The target is a diguanylate cyclase from Thiodiazotropha, possibly a single domain of it: MEQAIHQANRTNTAFTLIIMDVDHFKKINDELGHEIGDQVLMQLGIFLKGFLRSSDKIFRIGGEEFLILLYNTDEASSIDIAEEIRKGIEDLSLIPDRTVTVSIGVAGLSSVRDWKQWMNVCDKSLYEAKNLGRNRVVACEG
The binder is a nanobody, numbered here sequentially along the chain, and it starts as: DVQLVESGGGLVQPGGSLRLSCAASESISDINLLAWYRQGPGEQRELVAVIYSDGSANYADSVKGRFTISRDNAKNMVYLLMSNLRPEDTAVYYCNRMYPDPWGQGTQVTVSS

Co-folded model of the target and the binder:
């Protein structure tokens, strides 16, 4: 993360942070069991690895949260990418007989100075996506 | 970049079968995820099936059990075998990498009694 900020400052390269969270993951575990919940997380990881470019980075940062760093990608393009991820997860049958959705926060690096601020902005966007009804992408407000 | 050209569409009766083909201009061996999408009249484009580099696949609920995606890396081809077709499967079908890439012309599938 810190290296991405240094590179952006040095080379004027665009970076965008995406945080995604599995909607109603506790319900999935409570209703279908922890094995199915683990399967959801595994299938999401496989999908994201297949979807993203080799230059992009994916991290699992909690029980049901994924962090994505998009290299050389501005916020506007990143919103389109995040929306394609969200739709793909909703459209695909990742586990039997259950639609899985995600909420996504997006934040470009253009206005932040360090990785902690960057994370906080992106996390607020994710929180707003959940408050607006989940299964959506929200980008940072200027 | 890889150009992907769809073919094999046509008119078919309900319950029929059809095989779509997607020819790539370059090797697909290094592409981790390839997909078929479709767009019905007045509808948004939707994801139908994905196939990973190891040959595993995921499907939309609406086509699971009826459609089979496959890839032939040696021939640079991706296929979609559609069986037990229904009128709601009528759409233009597109092959693409899921990362936002330019769309091809697609191939029309029409299921009509």
Every structure and every binding outcome below is a computed prediction, and none of it has been tested at the bench.

The first candidate carries N58L and Y99R, and the interaction between the target and this variant is predicted to suffer badly, so the starting design stays the current lead. Residue 58 is in CDR2, where Asn58 packs against the target's Leu92, and Leu58 does the same. In CDR3, Tyr99 packs on the target's Phe51, Leu52, Arg53 and Ile81 and hydrogen-bonds to Arg53. Arg99 sits near that like-charged arginine, but it also gains a salt bridge to Asp56 and a hydrogen bond to Thr73. The binder's Asn32 loses its contact with Gly50. These changes don't explain so large a drop.

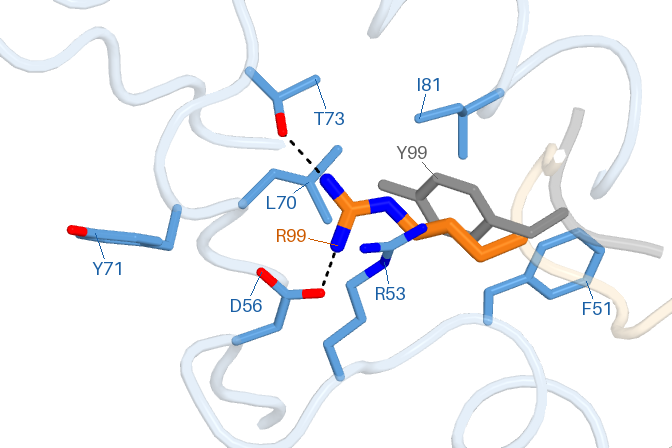
Close-up of Y99R, with the old side chain in gray, the new one in orange and target residues including Arg53, Asp56 and Thr73 in blue. Dashes in these pictures mark polar contacts in a single prediction; the text follows the consensus of the predictions, so the two can differ.

Next come two CDR2 replacements, V50Y and Y52S. This variant is predicted to be a far weaker binder than the current lead, which is kept. Val50 packs on the target's Leu92, while Tyr52 lies over Ile46 and Phe47. With both changed, the model no longer settles on a reliable pose, so there are no new contacts to read. A plausible reason is that serine is too small and polar to replace an aromatic ring on that greasy patch, though the pair doesn't separate the two effects.

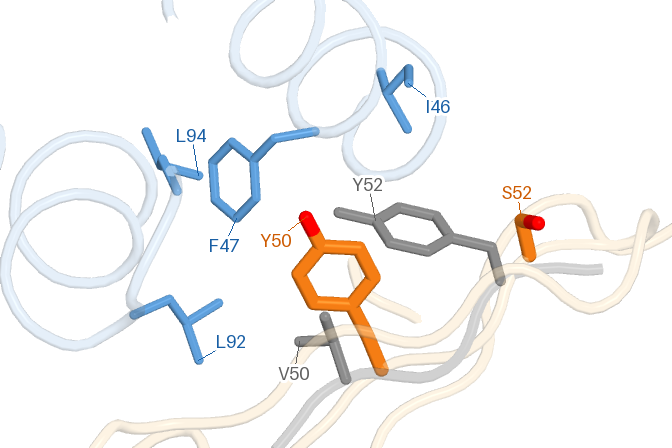
Close-up of V50Y and Y52S beside the target's Ile46, Phe47, Leu92 and Leu94.

Now Y59F in CDR2 with M98G in CDR3. Our model estimates that this pair boosts binding, and it becomes the current lead. Residue 59 bonds backbone to backbone with the target's Ser93, and Phe59 keeps that bond. Met98 packs on Phe47 and Phe51, whereas Gly98 only grazes Phe51. In exchange, Tyr99 gains a backbone-to-backbone bond with Phe51 and a hydrogen bond to Thr73, and the binder's Leu47 reaches Phe47. Perhaps the small glycine lets the neighboring tyrosine settle closer.

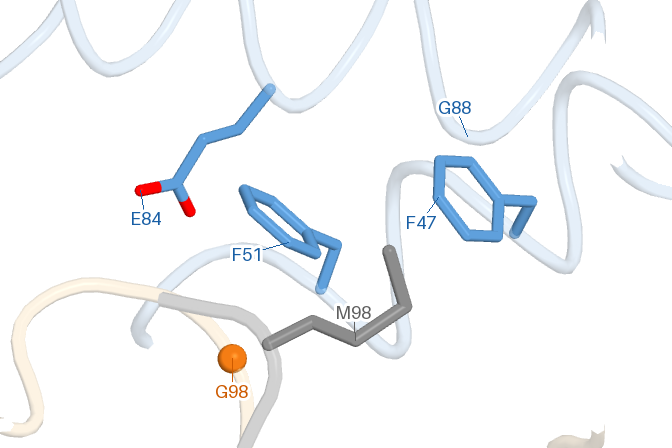
Close-up of M98G with the target's Phe47, Phe51, Glu84 and Gly88.

So, L33F plus P100V versus the current lead: the variant is predicted to bind far more weakly, and it is dropped. Leu33, in CDR1, packs on the target's Phe47, Gly50 and Phe51. Pro100, in CDR3, makes only slight contact with Arg53. The variant has no dependable modelled pose, so the contacts can't say which replacement does the damage, or how.

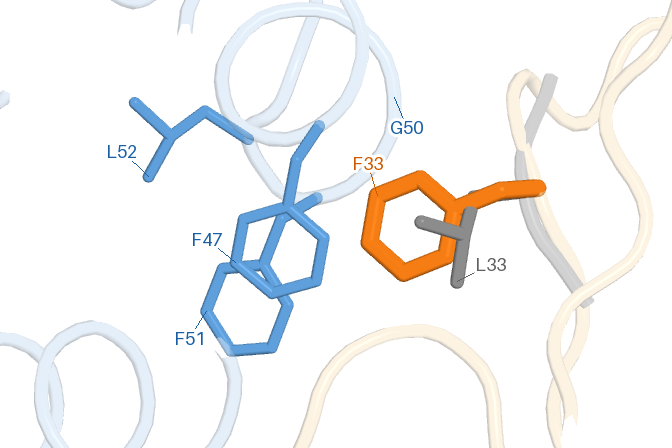
Close-up of L33F, laid onto the earlier design's pose, near the target's Phe47, Gly50, Phe51 and Leu52.

This time N32I (CDR1) and G98K (CDR3) are being evaluated, and the resulting binder is predicted to be a much looser one than the current lead, which stays. Ile32 keeps Asn32's contact with the target's Gly50 and adds Lys49. Lys98 packs on Phe51 where Gly98 scarcely met it. But Tyr99 loses both its backbone bond with Phe51 and its hydrogen bond to Thr73. The bulk of a lysine at 98 may be what disturbs its neighbor, though the two edits aren't separated.

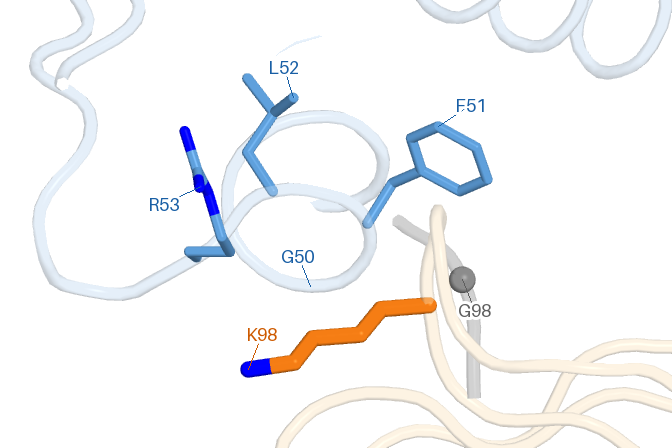
Close-up of G98K with the target's Gly50, Phe51, Leu52 and Arg53.

A single replacement, L33M, is the next candidate. It is predicted to bind about as strongly as the current lead, so the lead is unchanged. Met33 packs on the same three target residues as Leu33: Phe47, Gly50 and Phe51. Both side chains are hydrophobic and similar in size, which probably explains the tie.

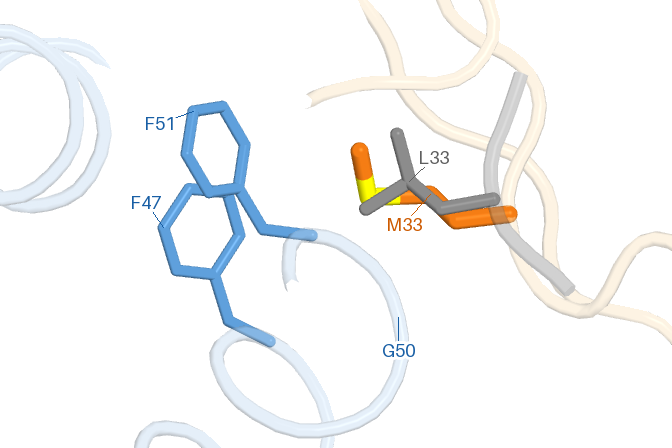
Close-up of L33M against the target's Phe47, Gly50 and Phe51.

V50T and G98S are tried together, and the interaction between the target and this variant is predicted to suffer heavily. It isn't carried forward. Thr50 hardly meets Leu92, which Val50 packs against. Ser98 does gain something: its side chain hydrogen-bonds to the backbone of Phe51 and packs there too. Yet Tyr99 loses its bonds to Phe51 and Thr73, and the binder's Asn58 loses a hydrogen bond to Gln43. The new serine bond may simply not repay those losses.

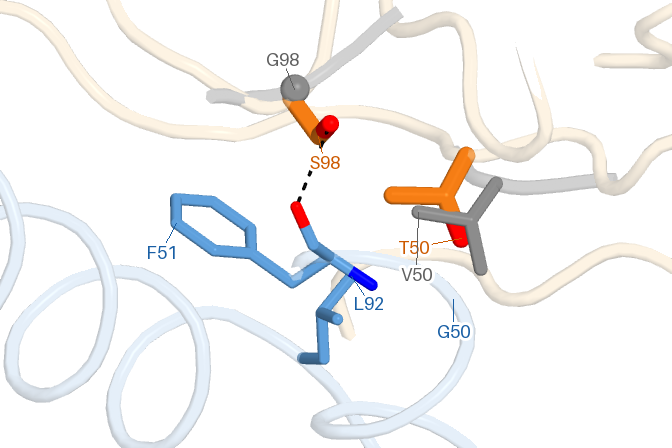
Close-up of V50T and G98S with the target's Gly50, Phe51 and Leu92.

The variant with L33I and Y52E is predicted to be a far weaker binder than the current lead, which remains in place. Leu33 covers the target's Phe47, Gly50 and Phe51, and Tyr52 packs on Ile46 and Phe47. Neither replacement ends up in a trustworthy pose. A charged glutamate is a poor match for hydrophobic Ile46 and Phe47, which may be much of the problem, but L33I isn't tested apart from it.

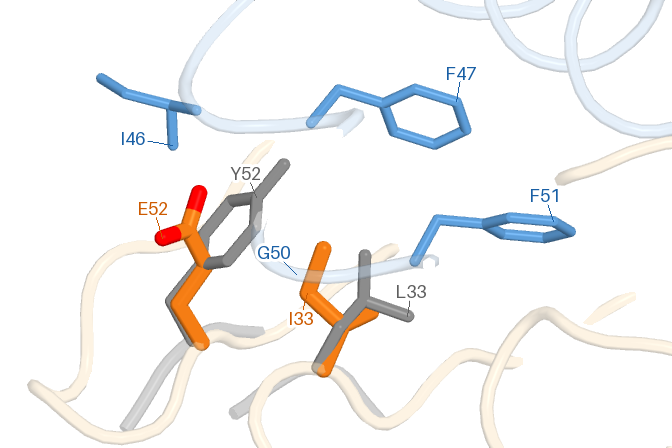
Close-up of L33I and Y52E, laid onto the earlier design's pose, by the target's Ile46, Phe47, Gly50 and Phe51.

L33Y comes alone. Our model estimates that it boosts binding, and it becomes the current lead. Tyr33 packs on the same Phe47, Gly50 and Phe51 as Leu33. Elsewhere contacts are actually lost: Asn32 with Gly50, and both Leu47 and Tyr52 with Phe47. So the contact list doesn't show where the gain comes from; an aromatic ring stacking its larger surface among the phenylalanines is a reasonable guess.

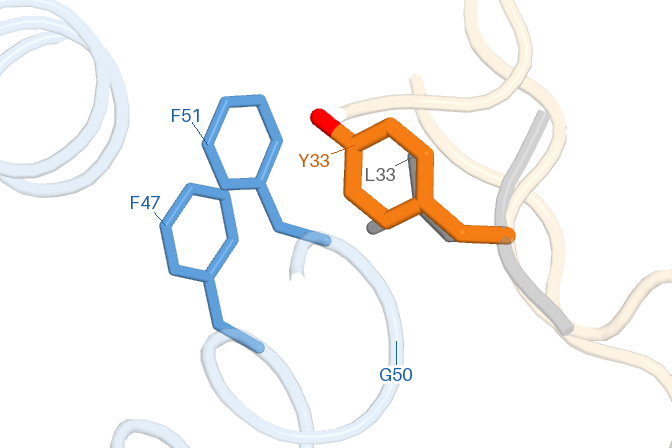
Close-up of L33Y with the target's Phe47, Gly50 and Phe51.

So, Y33M plus D101S versus the current lead: the variant is predicted to bind more weakly, and the lead holds. Met33 touches the same three target residues as Tyr33, and Asp101, in CDR3, has no steady target contact before or after its change to serine. Asn32 and Tyr52 gain contacts on the target's Gly50, and Tyr52 also on Phe47, while Gln44 lets go of Lys87, Asn58 of Leu92 and Tyr99 of its packing on Phe51. Losing the ring at 33 may contribute, but D101S can't be ruled out.

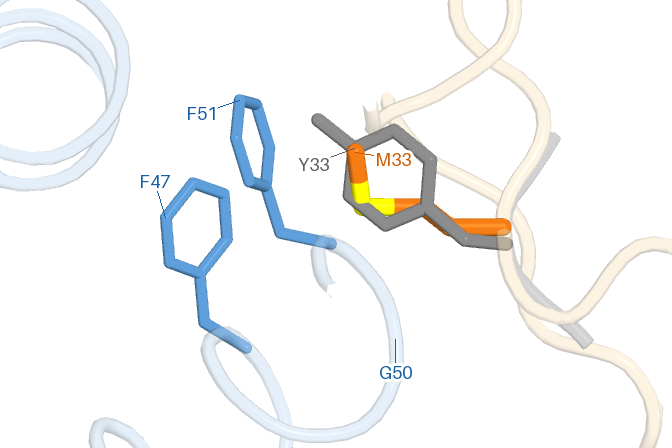
Close-up of Y33M with the target's Phe47, Gly50 and Phe51.

Here F59Y is being evaluated by itself, and the resulting binder is predicted to be about as tight as the current lead, which is kept. The backbone-to-backbone bond with Ser93 is there with either residue. Since that bond doesn't involve the side chain, the extra hydroxyl apparently matters little.

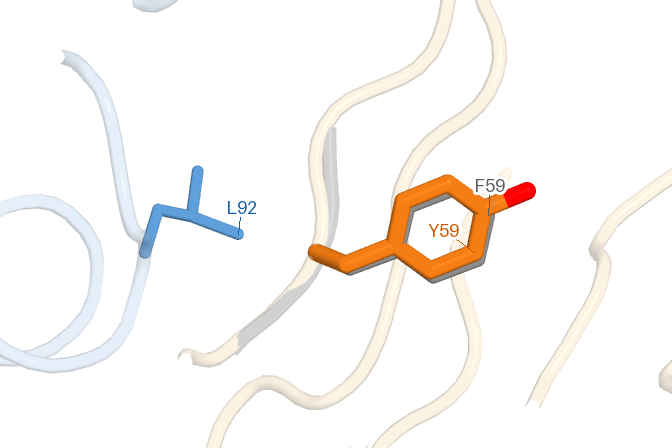
Close-up of F59Y near the target's Leu92.

The next candidate combines Y33Q and Y99T. It is predicted to bind far more weakly than the current lead, so nothing changes. Tyr33 packs on Phe47, Gly50 and Phe51; Tyr99 packs on Phe51, Arg53 and Ile81, bonds to Phe51's backbone and hydrogen-bonds to Thr73. The model finds no convincing pose once both are replaced. Two aromatic rings are swapped for smaller, polar side chains, a likely cost on this surface, though how it divides between them is unknown.

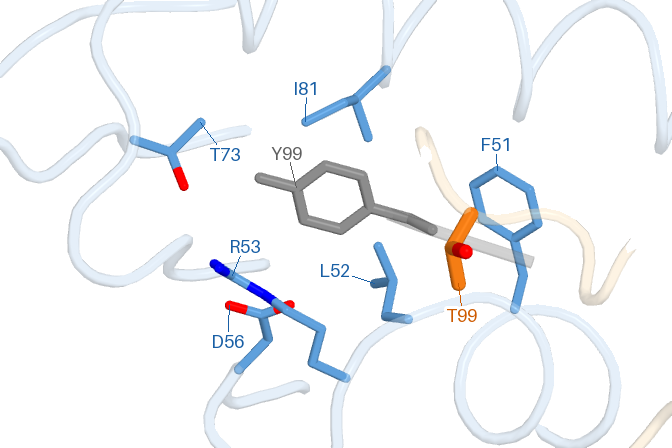
Close-up of Y99T, laid onto the earlier design's pose, with target residues including Phe51, Arg53, Asp56 and Thr73.

With F59Y and Y99R, the interaction between the target and the variant is predicted to be essentially unaffected, and the lead stays. Tyr59 keeps the backbone bond with Ser93. Arg99 keeps Tyr99's bonds to Phe51 and Thr73, packs on Phe51, Leu52, Arg53 and Ile81, and adds a salt bridge to Asp56. It also sits close to like-charged Arg53, which may offset some of that attraction.

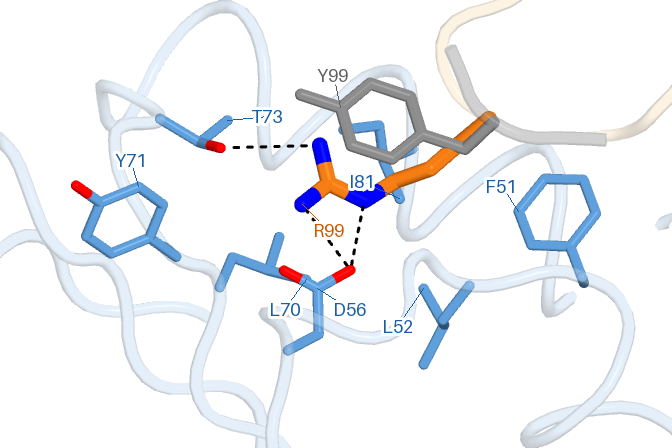
Close-up of Y99R with target residues including Phe51, Asp56, Tyr71 and Thr73.

The variant with Y99R and P100G is predicted to be a stronger binder than the current lead, and it takes over that role. Arg99 again pairs with Asp56 and bonds to Phe51's backbone and Thr73, and its side chain now also hydrogen-bonds to the backbone of Tyr71. Pro100 packs on Arg53; Gly100 only brushes Phe51, Ile81 and Glu84. Because Y99R made no clear difference alongside the neutral F59Y, the gain probably depends on P100G or on the two together.

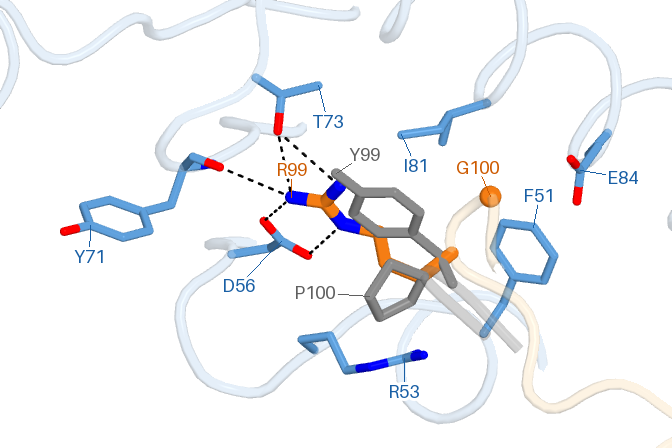
Close-up of Y99R and P100G with target residues including Arg53, Asp56, Tyr71 and Glu84.

Back in CDR2, Y52I and N58Y are made together. Our model estimates that they diminish binding severely, and the lead is retained. Tyr52 packs on Ile46, Phe47 and Gly50, but Ile52 barely reaches Gly50. Tyr58 keeps Asn58's hydrogen bond to Gln43 and adds packing on Gln43, Leu92 and Leu94. Arg99, however, loses its backbone bond with Phe51. The missing ring at 52 is the likeliest cost, and the extra contacts at 58 don't make up for it.

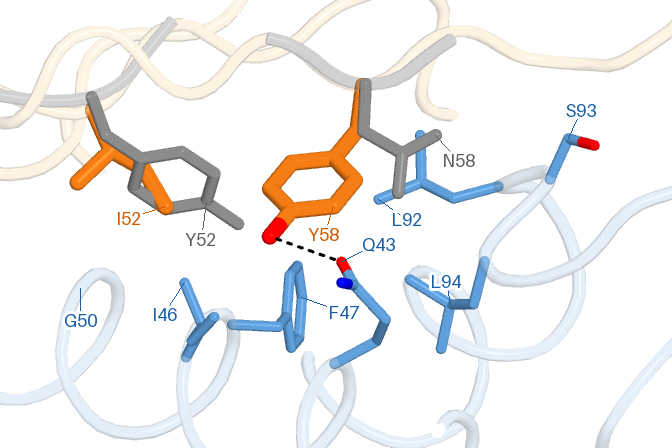
Close-up of Y52I and N58Y with target residues including Gln43, Ile46, Phe47 and Leu92.

So, V50P versus the current lead: the two are predicted to bind about the same, and the lead is kept. Pro50 packs on Leu92 just as Val50 does. Leu47 gains a contact with Phe47 and Arg97 with Arg53, while Asn58 loses its hydrogen bond to Gln43. Both side chains at 50 are compact and nonpolar, which fits the tie.

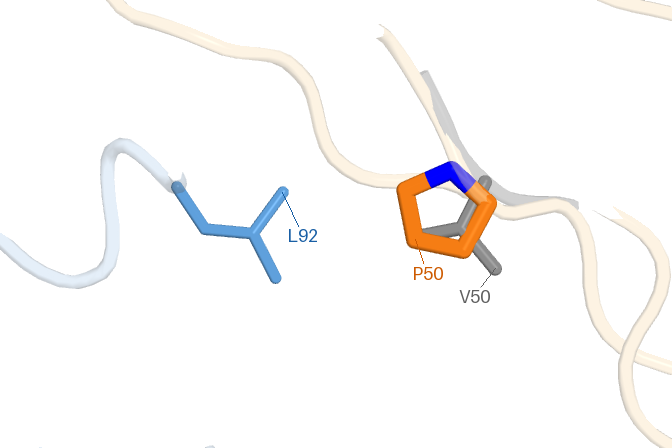
Close-up of V50P beside the target's Leu92.

Finally, G98S and R99H are being evaluated, and the resulting binder is predicted to be far looser than the current lead. It is not adopted. Gly98's backbone hydrogen bond to Arg53 disappears, and Ser98 makes only faint contacts. His99 keeps the backbone bond with Phe51 and hydrogen-bonds to Asp56, but Arg99's salt bridge and its bonds to Tyr71 and Thr73 are gone. Histidine is shorter and less reliably charged than arginine, a possible part of the loss.

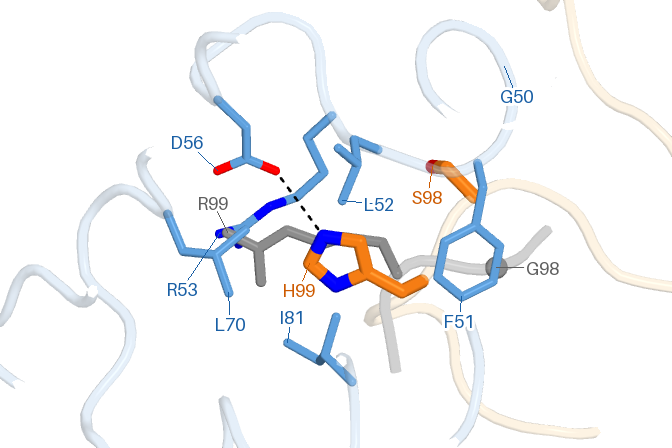
Close-up of G98S and R99H with target residues including Phe51, Leu52, Arg53 and Asp56.

That leaves the Y99R, P100G candidate as the best overall, predicted to be far better than the starting design. It carries L33Y, Y59F, M98G, Y99R and P100G: DVQLVESGGGLVQPGGSLRLSCAASESISDINYLAWYRQGPGEQRELVAVIYSDGSANFADSVKGRFTISRDNAKNMVYLLMSNLRPEDTAVYYCNRGRGDPWGQGTQVTVSS

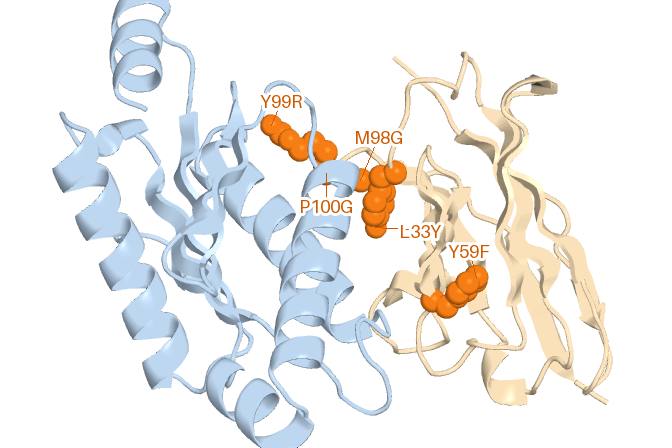
The whole final complex, with the target in pale blue, the binder in pale orange and the side chains that differ from the start as orange spheres.

What does this target want from a binder? The predictions favor an aromatic patch over Ile46, Phe47, Gly50 and Phe51. Tyrosine at 33 beats leucine outright, with methionine level with leucine. Keep Tyr52 too: serine, glutamate and isoleucine there all appear in sharply worse candidates, though always with a second edit. Position 50 wants something compact and nonpolar against Leu92, and valine or proline will do.

In CDR3, glycine at 98 looks best. Lysine and serine there come only in failing pairs, so that's strong but not isolated evidence. Arginine at 99 suits the pocket by Asp56, Tyr71 and Thr73, but its benefit shows only with Gly100. At 59, phenylalanine and tyrosine are interchangeable, since the backbone makes the bond to Ser93. Asn58 is worth leaving alone, as both of its replacements sit in losing pairs. In the final model Asp101 forms a salt bridge with Arg53, another reason for caution there.

Above all, avoid polar or charged side chains facing the phenylalanines, and don't count contacts alone: several candidates gain some and are still predicted to bind worse.